Q: What is the target?

A: It is a nucleotide-binding universal stress protein of the UspA family from Halobacteria, or possibly one domain of it. The site is largely helical and rich in acidic residues.

Q: The target sequence is: MDRALVVIDDTDTHRDLLAEAGEFARNGDADLVVMAWTTPETAEESNDAIQWVEEMEGTRFEETDATTVTRRFAEEFAADVLEDGDVDVSVEPVITDDGDLDEAILSTADRLACDHVFLVGRKRSPTGKAIFGDVAQRVLLNFDGPVTVTVQ

The starting antibody Fv is: VH: EVQLVQSGAEVKKPGSSVKVSCKASGGTSNNLAISWVRQAPGQGLEWMGGINVTTGTTNYAQKFQGRVTITADESTSTAYMELSSLRSEDTAVYYCARILIDTETFTLGLDSWGQGTLVTVSS VL: NFMLTQPHSVSESPGKTVTISCTRSSGSISFHGAYWYQQRPGSAPTTVIYRFKERASGVPDRFSGSIDSSSNSASLTISGLKTEDEADYYCQSNDFSLRALVFGGGTKLTVL

Predicted complex (target, then binder):
Amino acid sequence: MDRALVVIDDTDTHRDLLAEAGEFARNGDADLVVMAWTTPETAEESNDAIQWVEEMEGTRFEETDATTVTRRFAEEFAADVLEDGDVDVSVEPVITDDGDLDEAILSTADRLACDHVFLVGRKRSPTGKAIFGDVAQRVLLNFDGPVTVTVQ
Amino acid sequence: EVQLVQSGAEVKKPGSSVKVSCKASGGTSNNLAISWVRQAPGQGLEWMGGINVTTGTTNYAQKFQGRVTITADESTSTAYMELSSLRSEDTAVYYCARILIDTETFTLGLDSWGQGTLVTVSS
Amino acid sequence: NFMLTQPHSVSESPGKTVTISCTRSSGSISFHGAYWYQQRPGSAPTTVIYRFKERASGVPDRFSGSIDSSSNSASLTISGLKTEDEADYYCQSNDFSLRALVFGGGTKLTVL
């Protein structure tokens, strides 16, 4: 493992996943890429939030948008979970629909040359056909390398 | 550090208007933004609207659109809330509070609450 | 357009820990923010928690805030409960499209 992609969200399960990925990266002298994501709909709400803050501050924030907000979340999330150390961490904010998250994960991993993916999957067992959620299943089937999945 | 002092209690008749003041003192020279929040007897808090005191930019809760007017006088650091066409259900304590802005997360909260102004609407 | 749901009341003995929940019905609470206010009987509210977890100046360490995205909720936790903590507690979040602050219904904390 030279570089791992860790897909995060603001839950305790995702905190545990990132901590585990950090241990794997430290032991293997690998880099971490922390991927946070938001939908286009939420990105529009971010623009509303920025504009409202500008109105109430009486100022304008240049070069600030939904990507910047998502990046800050990823940076803070990583700083809260990972100790300063010998693991190189970068953040990658992504805007994608829920239905396209698997494609976004695969394309981000390919673009950044990640050889391992860490993600949280949901266990589905409607009639004994226990499988991971659609995103985790699609990543498992299409990623050329190890995938670590924590189920909830 | 910012202190907010409101005008005194008022008794009003239905159909009239009330104007409550909120004077800021102390604190920093940063742009001041003020929210108005009301609380009917035995009820929870209800946001009415807010204003940037320097620019005069306002936002109003949908429930109060058309009945509430929020203004400010930057030279005295005073915000005003006027509620028109008063009804008995407008009987409440009216608070002002400083809008607290987090530019890292782009969220808004409140701090430095005024003491409250009781407005009683009775026939 | 969303609601913030709080329990109507909670009670606990002095020295114990209490947690007050605040669940946002739609939109991520971690994105829209959560603030906490304390209102003692007959008094104006005071701010206790900024955003998610930042204590206001003068607020004791025993007050803490947290977020759980899986339940879309914020929580106010008061440890080492004291009789002076008896108050109403309100959570608040943002509606960015309407440019509005939204309060929860409030929780009455009784210290027995």
């Amino acid at each position: 493992m030279d570089r791992a992609l860790v897909v995060i969200d603001d839950t305790d399960t995702h905190r545990d996943l990132l901590a585990e990925a950090g241990e794997f990266a430290r032991n293997g002298d690998a880099d971490l890429v922390v991927m946070a994501w938001t939908t286009p709909e939420t990105a529009e709400e971010s623009n509303d939030a920025i504009q409202w803050v500008e109105e109430m501050e009486g100022t304008r924030f240049e070069e600030t948008d939904a990507t910047t907000v998502t990046r800050r979340f990823a940076e803070e999330f990583a700083a809260d979970v990972l100790e300063d150390g010998d693991v190189d961490v970068s953040v990658e904010p992504v805007i994608t629909d829920d239905g396209d998250l698997d494609e976004a994960i695969l394309s981000t991993a390919d673009r950044l040359a990640c050889d391992h993916v860490f993600l949280v999957g949901r266990k589905r067992s409607p009639t004994g056909k226990a499988i991971f959620g659609d995103v985790a299943q699609r990543v498992l089937l299409n990623f050329d390398g190890p995938v670590t999945v924590t189920v909830q | 550090e910012v202190q907010l002092v409101q005008s005194g209690a008022e008794v009003k008749k239905p159909g009239s208007s009330v104007k409550v003041s909120c004077k800021a003192s102390g604190g920093t020279s940063n742009n001041l933004a003020i929210s108005w929040v009301r609380q009917a007897p035995g009820q929870g808090l209800e946001w009415m609207g807010g204003i940037n005191v320097t620019t005069g930019t306002t936002n109003y809760a949908q429930k109060f659109q058309g009945r509430v007017t929020i203004t400010a006088d930057e030279s005295t650091s005073t915000a005003y809330m006027e509620l028109s066409s008063l009804r008995s259900e407008d009987t409440a304590v009216y608070y002002c509070a400083r809008i607290l802005i987090d530019t890292e997360t782009f969220t808004l909260g409140l701090d430095s609450w005024g003491q409250g102004t009781l407005v009683t609407v009775s026939s | 357009n969303f609601m913030l749901t709080q329990p109507h009341s909670v009670s606990e003995s002095p020295g114990k820990t209490v947690t007050i929940s605040c669940t946002r019905s739609s939109g991520s609470i971690s994105f829209h923010g959560a603030y906490w206010y304390q209102q003692r009987p007959g008094s104006a509210p005071t701010t206790v928690i900024y955003r998610f977890k930042e204590r206001a100046s003068g607020v004791p360490d025993r007050f803490s805030g947290s977020i759980d995205s899986s339940s879309n909720s914020a929580s106010l936790t008061i440890s080492g409960l004291k009789t002076e903590d008896e108050a109403d507690y309100y959570c608040q979040s943002n509606d960015f499209s309407l440019r509005a602050l939204v309060f929860g219904g409030g929780t009455k904390l009784t210290v027995l």

How should I read the results?

A: Every structure and binding effect here is computed, not measured. HC and LC mark the binder's heavy and light chains, and numbering runs sequentially along each chain.

Q: What does HC F106Y do in CDR-H3?

A: Predicted affinity holds level, so the start remains the working design. Either ring rests against target Ala49, Ile50, Val53, Phe61 and Val69. Tyrosine adds a hydrogen bond to target Arg72 but leaves Thr64, and HC Glu104 loses its backbone bond to that arginine, perhaps cancelling the gain.

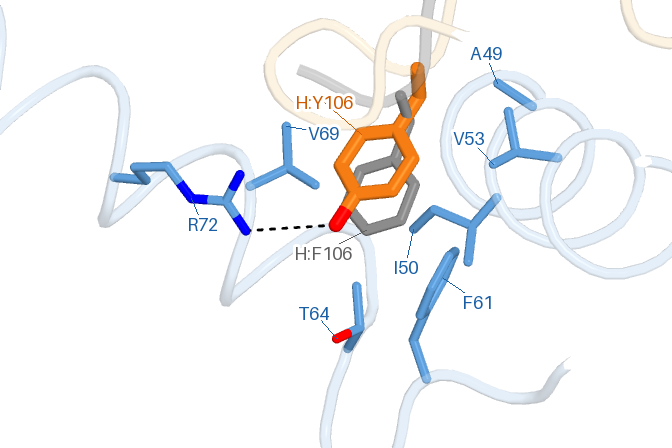
HC F106Y, old side chain gray and new orange, with target residues including Ile50, Phe61 and Arg72 in blue. The close-ups each come from a single predicted structure, whose polar contacts are dashed; the text follows the consensus of the predictions, so the two can differ.

Q: And HC E104Y, in the same loop?

A: This variant is superior by the score and becomes the working design. Tyrosine keeps the backbone hydrogen bond to target Arg72, lies against that residue and hydrogen-bonds to target Glu75. Removing a negative charge beside an acidic helix probably helps too.

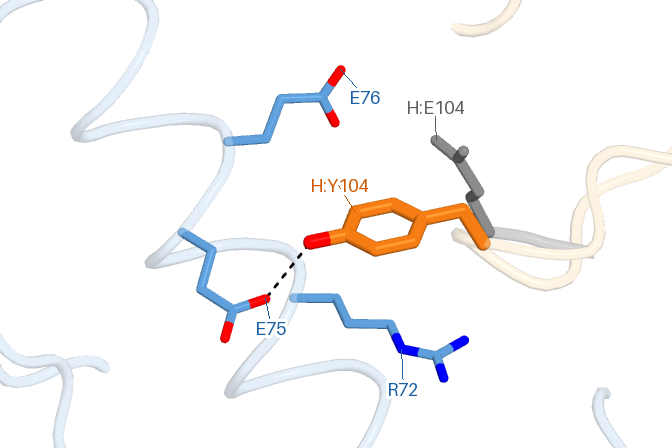
HC E104Y beside target Arg72, Glu75 and Glu76.

Q: What about LC E54Y in CDR-L2?

A: It ties with the working design and is set aside. Glutamate has no lasting target contact, while tyrosine hydrogen-bonds to target Glu76. An exposed bond may only replace those made with water.

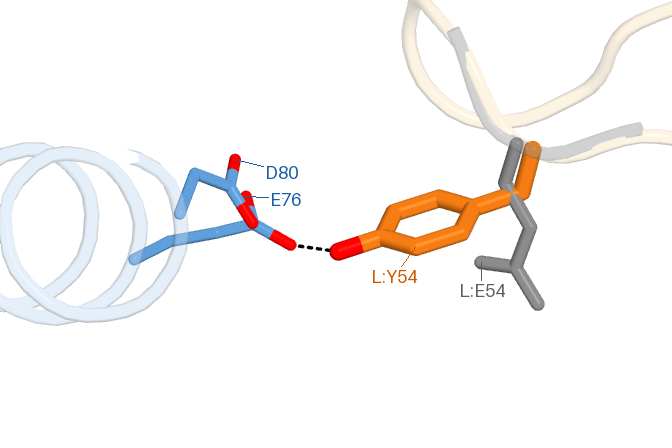
LC E54Y with target Glu76 and Asp80.

Q: How does HC Y104T fare?

A: Predicted affinity falls, so tyrosine stays. Threonine only grazes target Arg72 and Glu76, losing the ring's packing and both hydrogen bonds. Being uncharged is apparently not enough here.

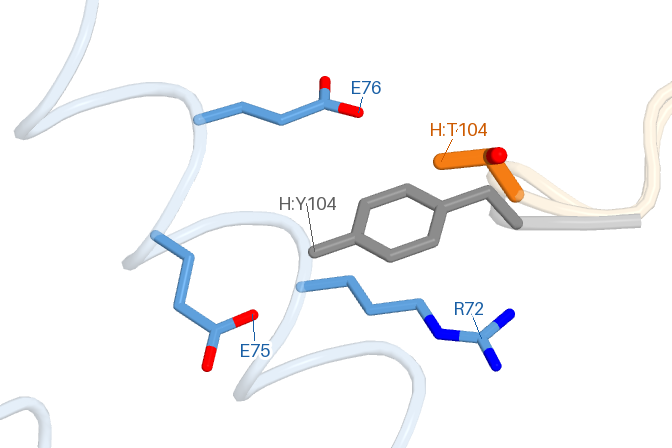
HC Y104T near target Arg72, Glu75 and Glu76.

Q: What happens with HC F106I/LC F96L?

A: The pair is far inferior by the score and is dropped. HC Ile106 keeps target Ala49, Ile50 and Val53 but no longer reaches Phe61 or Val69. In CDR-L3, LC Leu96 retains target Ala49 and Trp52 while trading Asp48 for Glu45. Smaller aliphatic side chains probably fill these spaces less well, though neither mutation can be blamed alone.

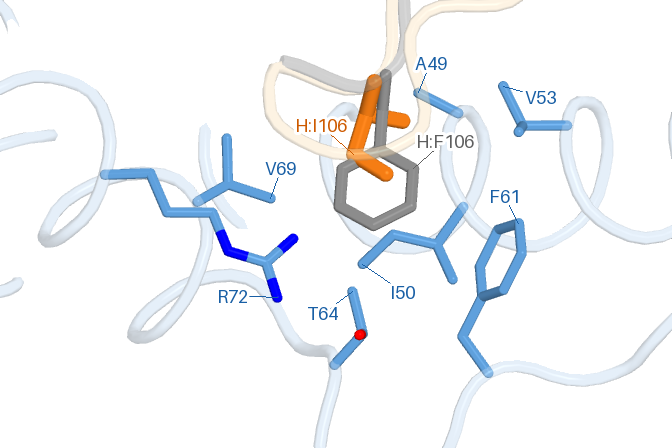
HC F106I among target Ile50, Val53, Phe61 and Val69.

Q: And LC F52N in CDR-L2?

A: Predicted affinity rises, and the mutation joins the working design. Phenylalanine has no stable contact, and asparagine merely brushes target Asp10. Elsewhere, LC Ser30 gains a hydrogen bond to that aspartate and LC Arg99 settles against target Glu55, so the benefit may be indirect.

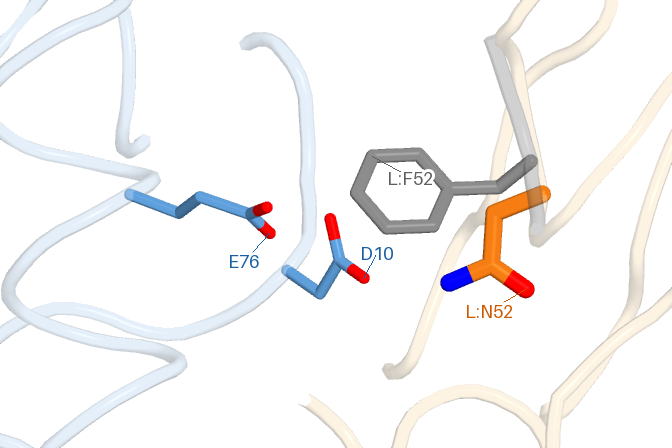
LC F52N with target Asp10 and Glu76.

Q: What comes of HC Y104E/F106Y?

A: It is inferior by the score and is not kept. HC Glu104 gives up the tyrosine's packing and hydrogen bonds and puts a negative charge near target Glu76. HC Tyr106 keeps most of its neighbors, exchanging target Arg72 for Thr68. Given the earlier single mutations, the glutamate is the likelier cause.

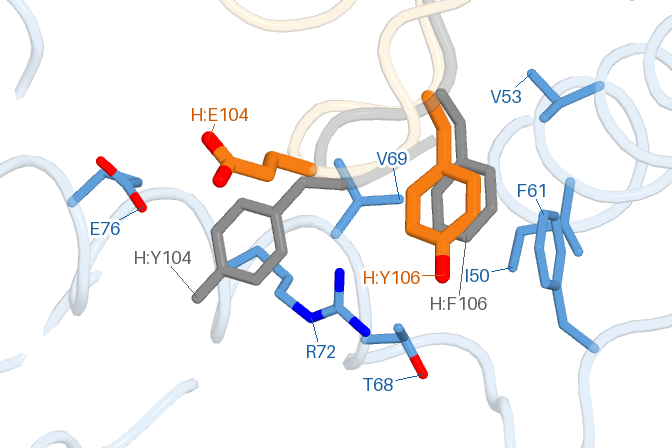
HC Y104E/F106Y with target Phe61, Thr68, Arg72 and Glu76.

Q: How about HC L108V/LC S97G, in the two CDR3 loops?

A: Predicted affinity is about the same, and neither is adopted. Like leucine, HC Val108 touches target Trp52, and it adds Met56. LC position 97 only skims target Asp48 with either residue.

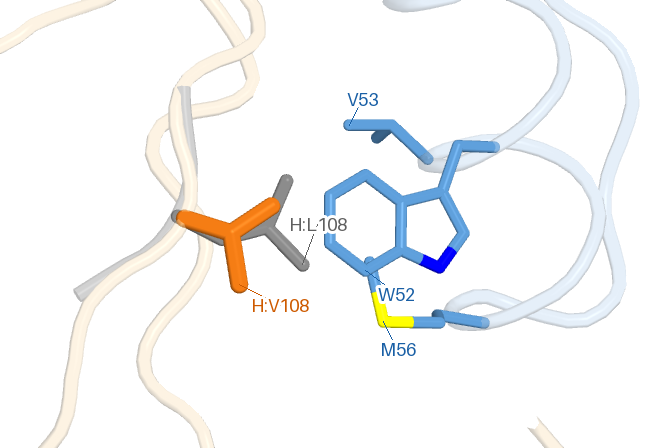
HC L108V against target Trp52, Val53 and Met56.

Q: What does HC T105V do?

A: The score hardly moves, so threonine stays. It lies at the fringe of target Val69 and Glu76, whereas valine leans on target Arg72. HC Phe106 loses its own contact with that arginine, which may even things out.

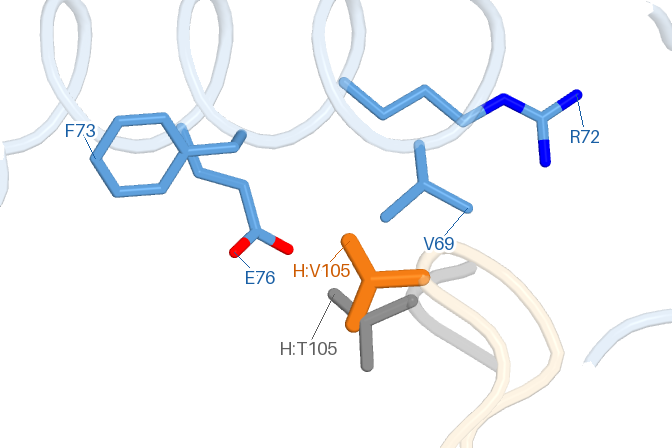
HC T105V near target Val69, Arg72, Phe73 and Glu76.

Q: And LC D95S/L101V in CDR-L3?

A: This variant is level with the working design, which stands. Both positions have only marginal contact with target Trp52, before and after.

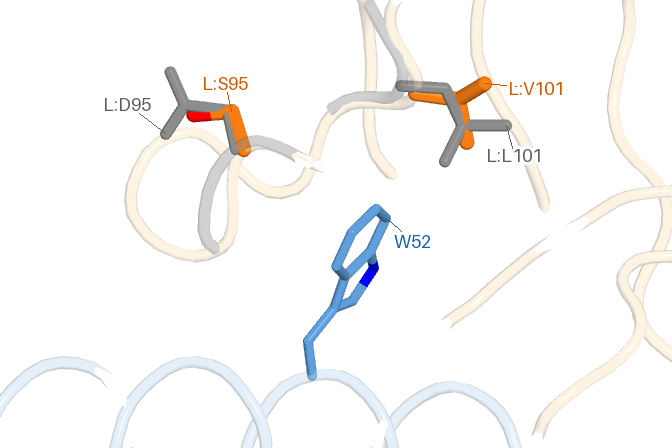
LC D95S/L101V with target Trp52.

Q: What about LC D95S alone?

A: Predicted affinity is again unchanged, and aspartate stays. Serine likewise scarcely reaches target Trp52, while LC Arg99 loses its packing against target Glu55. This suggests the preceding pair hides no large opposing effects.

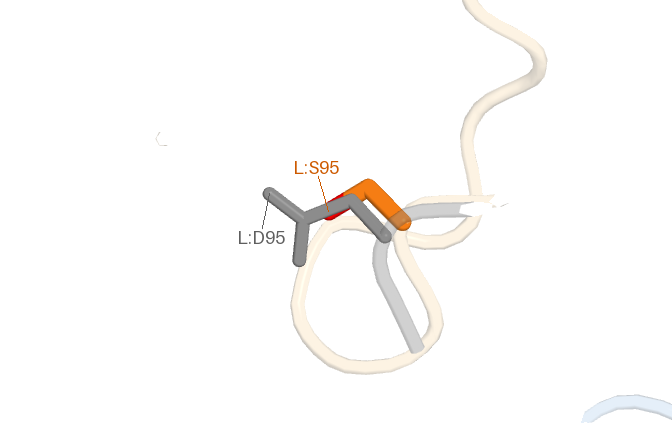
LC D95S, with no target residue near enough to draw.

Q: How does LC N94G/F96Y turn out?

A: It is superior by the score, and both mutations enter the working design. LC Asn94 rests on target Trp52, whereas glycine only grazes Glu45. LC Tyr96 keeps the ring's contacts with target Asp48, Ala49 and Trp52, adding packing and a backbone hydrogen bond to Glu45. HC Thr55 and Thr57 also gain bonds to the target backbone. Glycine may let the loop resettle, but the two contributions cannot be separated.

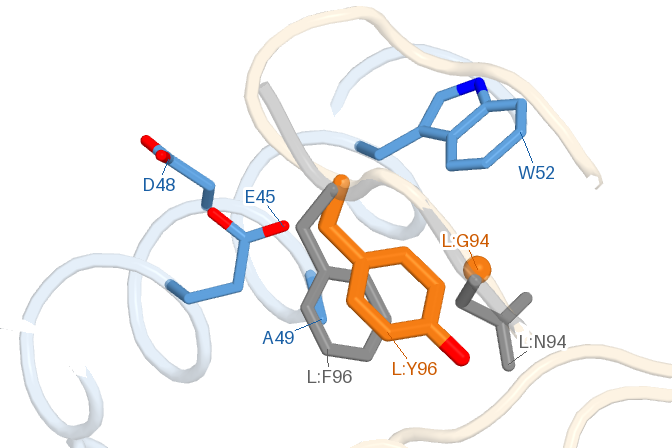
LC N94G/F96Y beside target Glu45, Asp48, Ala49 and Trp52.

Q: What follows from HC I99V/F106L?

A: Predicted affinity falls, and the pair is discarded. HC Val99 meets target Met56 more fully than isoleucine does. HC Leu106 loses target Ala49 and Thr64 while gaining Val69, and CDR-H2 sheds contacts with target Met56 and Glu57. Losing the ring is a plausible cause, though it is not isolated.

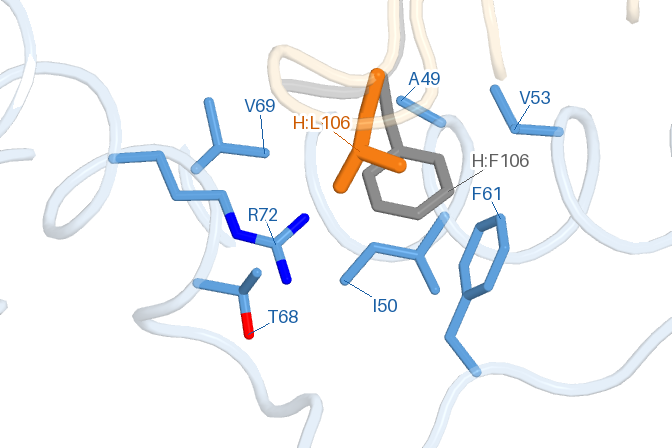
HC F106L among target Ala49, Ile50, Phe61 and Val69.

Q: And HC L108Y/LC H32Y?

A: By the score it is far inferior, so neither carries forward. HC Tyr108 extends from target Trp52 to Val53 and Met56, with hydrogen bonds to the helix backbone. In CDR-L1, LC His32 touches target Thr42 and Glu45, while tyrosine keeps only Glu45 and bonds to it. HC Thr55 loses its hold on target Met56 and Glu57. Extra bulk may disturb the fit, but the contacts do not explain so large a fall.

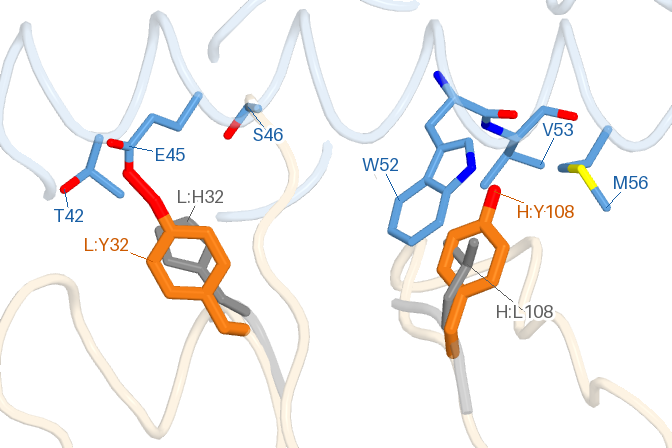
HC L108Y/LC H32Y with target Thr42, Glu45, Trp52 and Met56.

Q: What about HC T57K/LC L101D?

A: Predicted affinity falls, leaving the working design as it is. In CDR-H2, lysine still touches target Glu55 but loses threonine's bond to its backbone and the contact with Met56. LC Asp101 largely gives up leucine's packing on target Trp52 and brings another negative charge to an acidic site. Either mutation could be responsible.

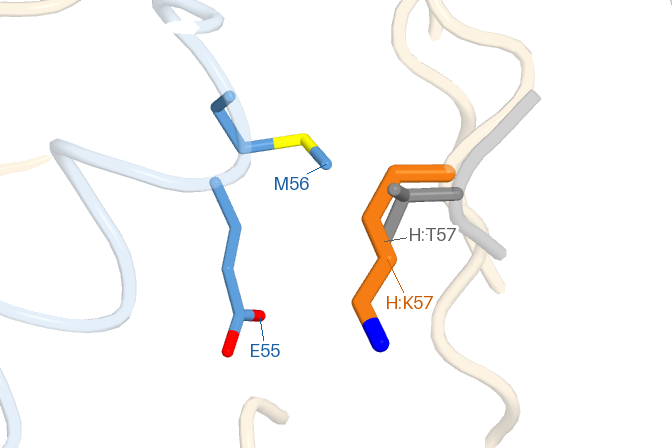
HC T57K next to target Glu55 and Met56.

Q: What does HC F106N do?

A: Predicted affinity falls steeply, and phenylalanine stays. Asparagine holds target Ala49 and Ile50 but loses Val53, Phe61 and Thr64, and several CDR-H2 contacts go too. A small polar amide seems poorly suited to this hydrophobic patch.

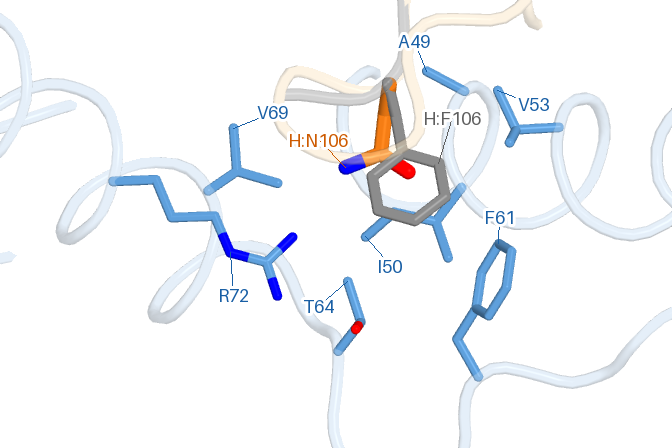
HC F106N with target Ala49, Ile50, Val53, Phe61 and Thr64.

Q: Which design is best overall?

A: The one carrying HC E104Y and LC F52N/N94G/F96Y, which is far superior to the start by the score and has a confidently modelled interface.

Its sequence is: VH: EVQLVQSGAEVKKPGSSVKVSCKASGGTSNNLAISWVRQAPGQGLEWMGGINVTTGTTNYAQKFQGRVTITADESTSTAYMELSSLRSEDTAVYYCARILIDTYTFTLGLDSWGQGTLVTVSS VL: NFMLTQPHSVSESPGKTVTISCTRSSGSISFHGAYWYQQRPGSAPTTVIYRNKERASGVPDRFSGSIDSSSNSASLTISGLKTEDEADYYCQSGDYSLRALVFGGGTKLTVL

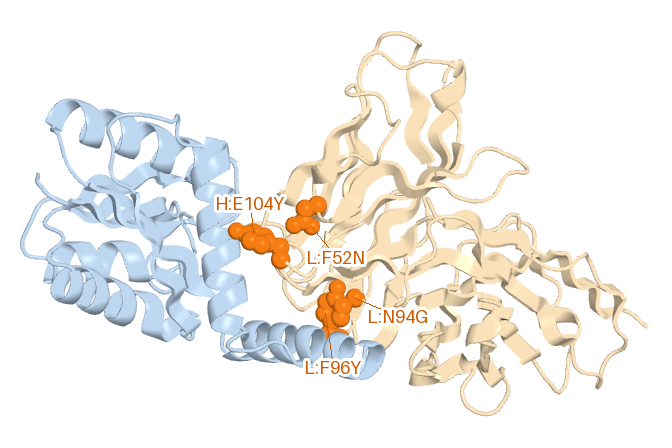
The whole complex, target pale blue and binder pale orange, with side chains that differ from the start as orange spheres.

Q: What does this target want from a binder?

A: The predictions favor an aromatic ring at HC 106, phenylalanine or tyrosine, against target Ala49, Ile50, Val53 and Phe61. At HC 104 they prefer tyrosine, which reaches target Arg72 and Glu75, over glutamate or threonine. They also favor asparagine over phenylalanine at LC 52, and LC Gly94 with Tyr96 as a pair.

In the model, HC Leu108 and LC Tyr96 and Leu101 surround target Trp52, CDR-H2 bonds to the target backbone, and LC Arg51, Lys53 and Arg99 form salt bridges with target acids.

The predictions argue against a small polar residue at HC 106 and, from paired mutations only, against aliphatic residues there, tyrosines at HC 108 with LC 32, and HC Lys57 with LC Asp101. An added hydrogen bond alone is no assurance of higher predicted affinity.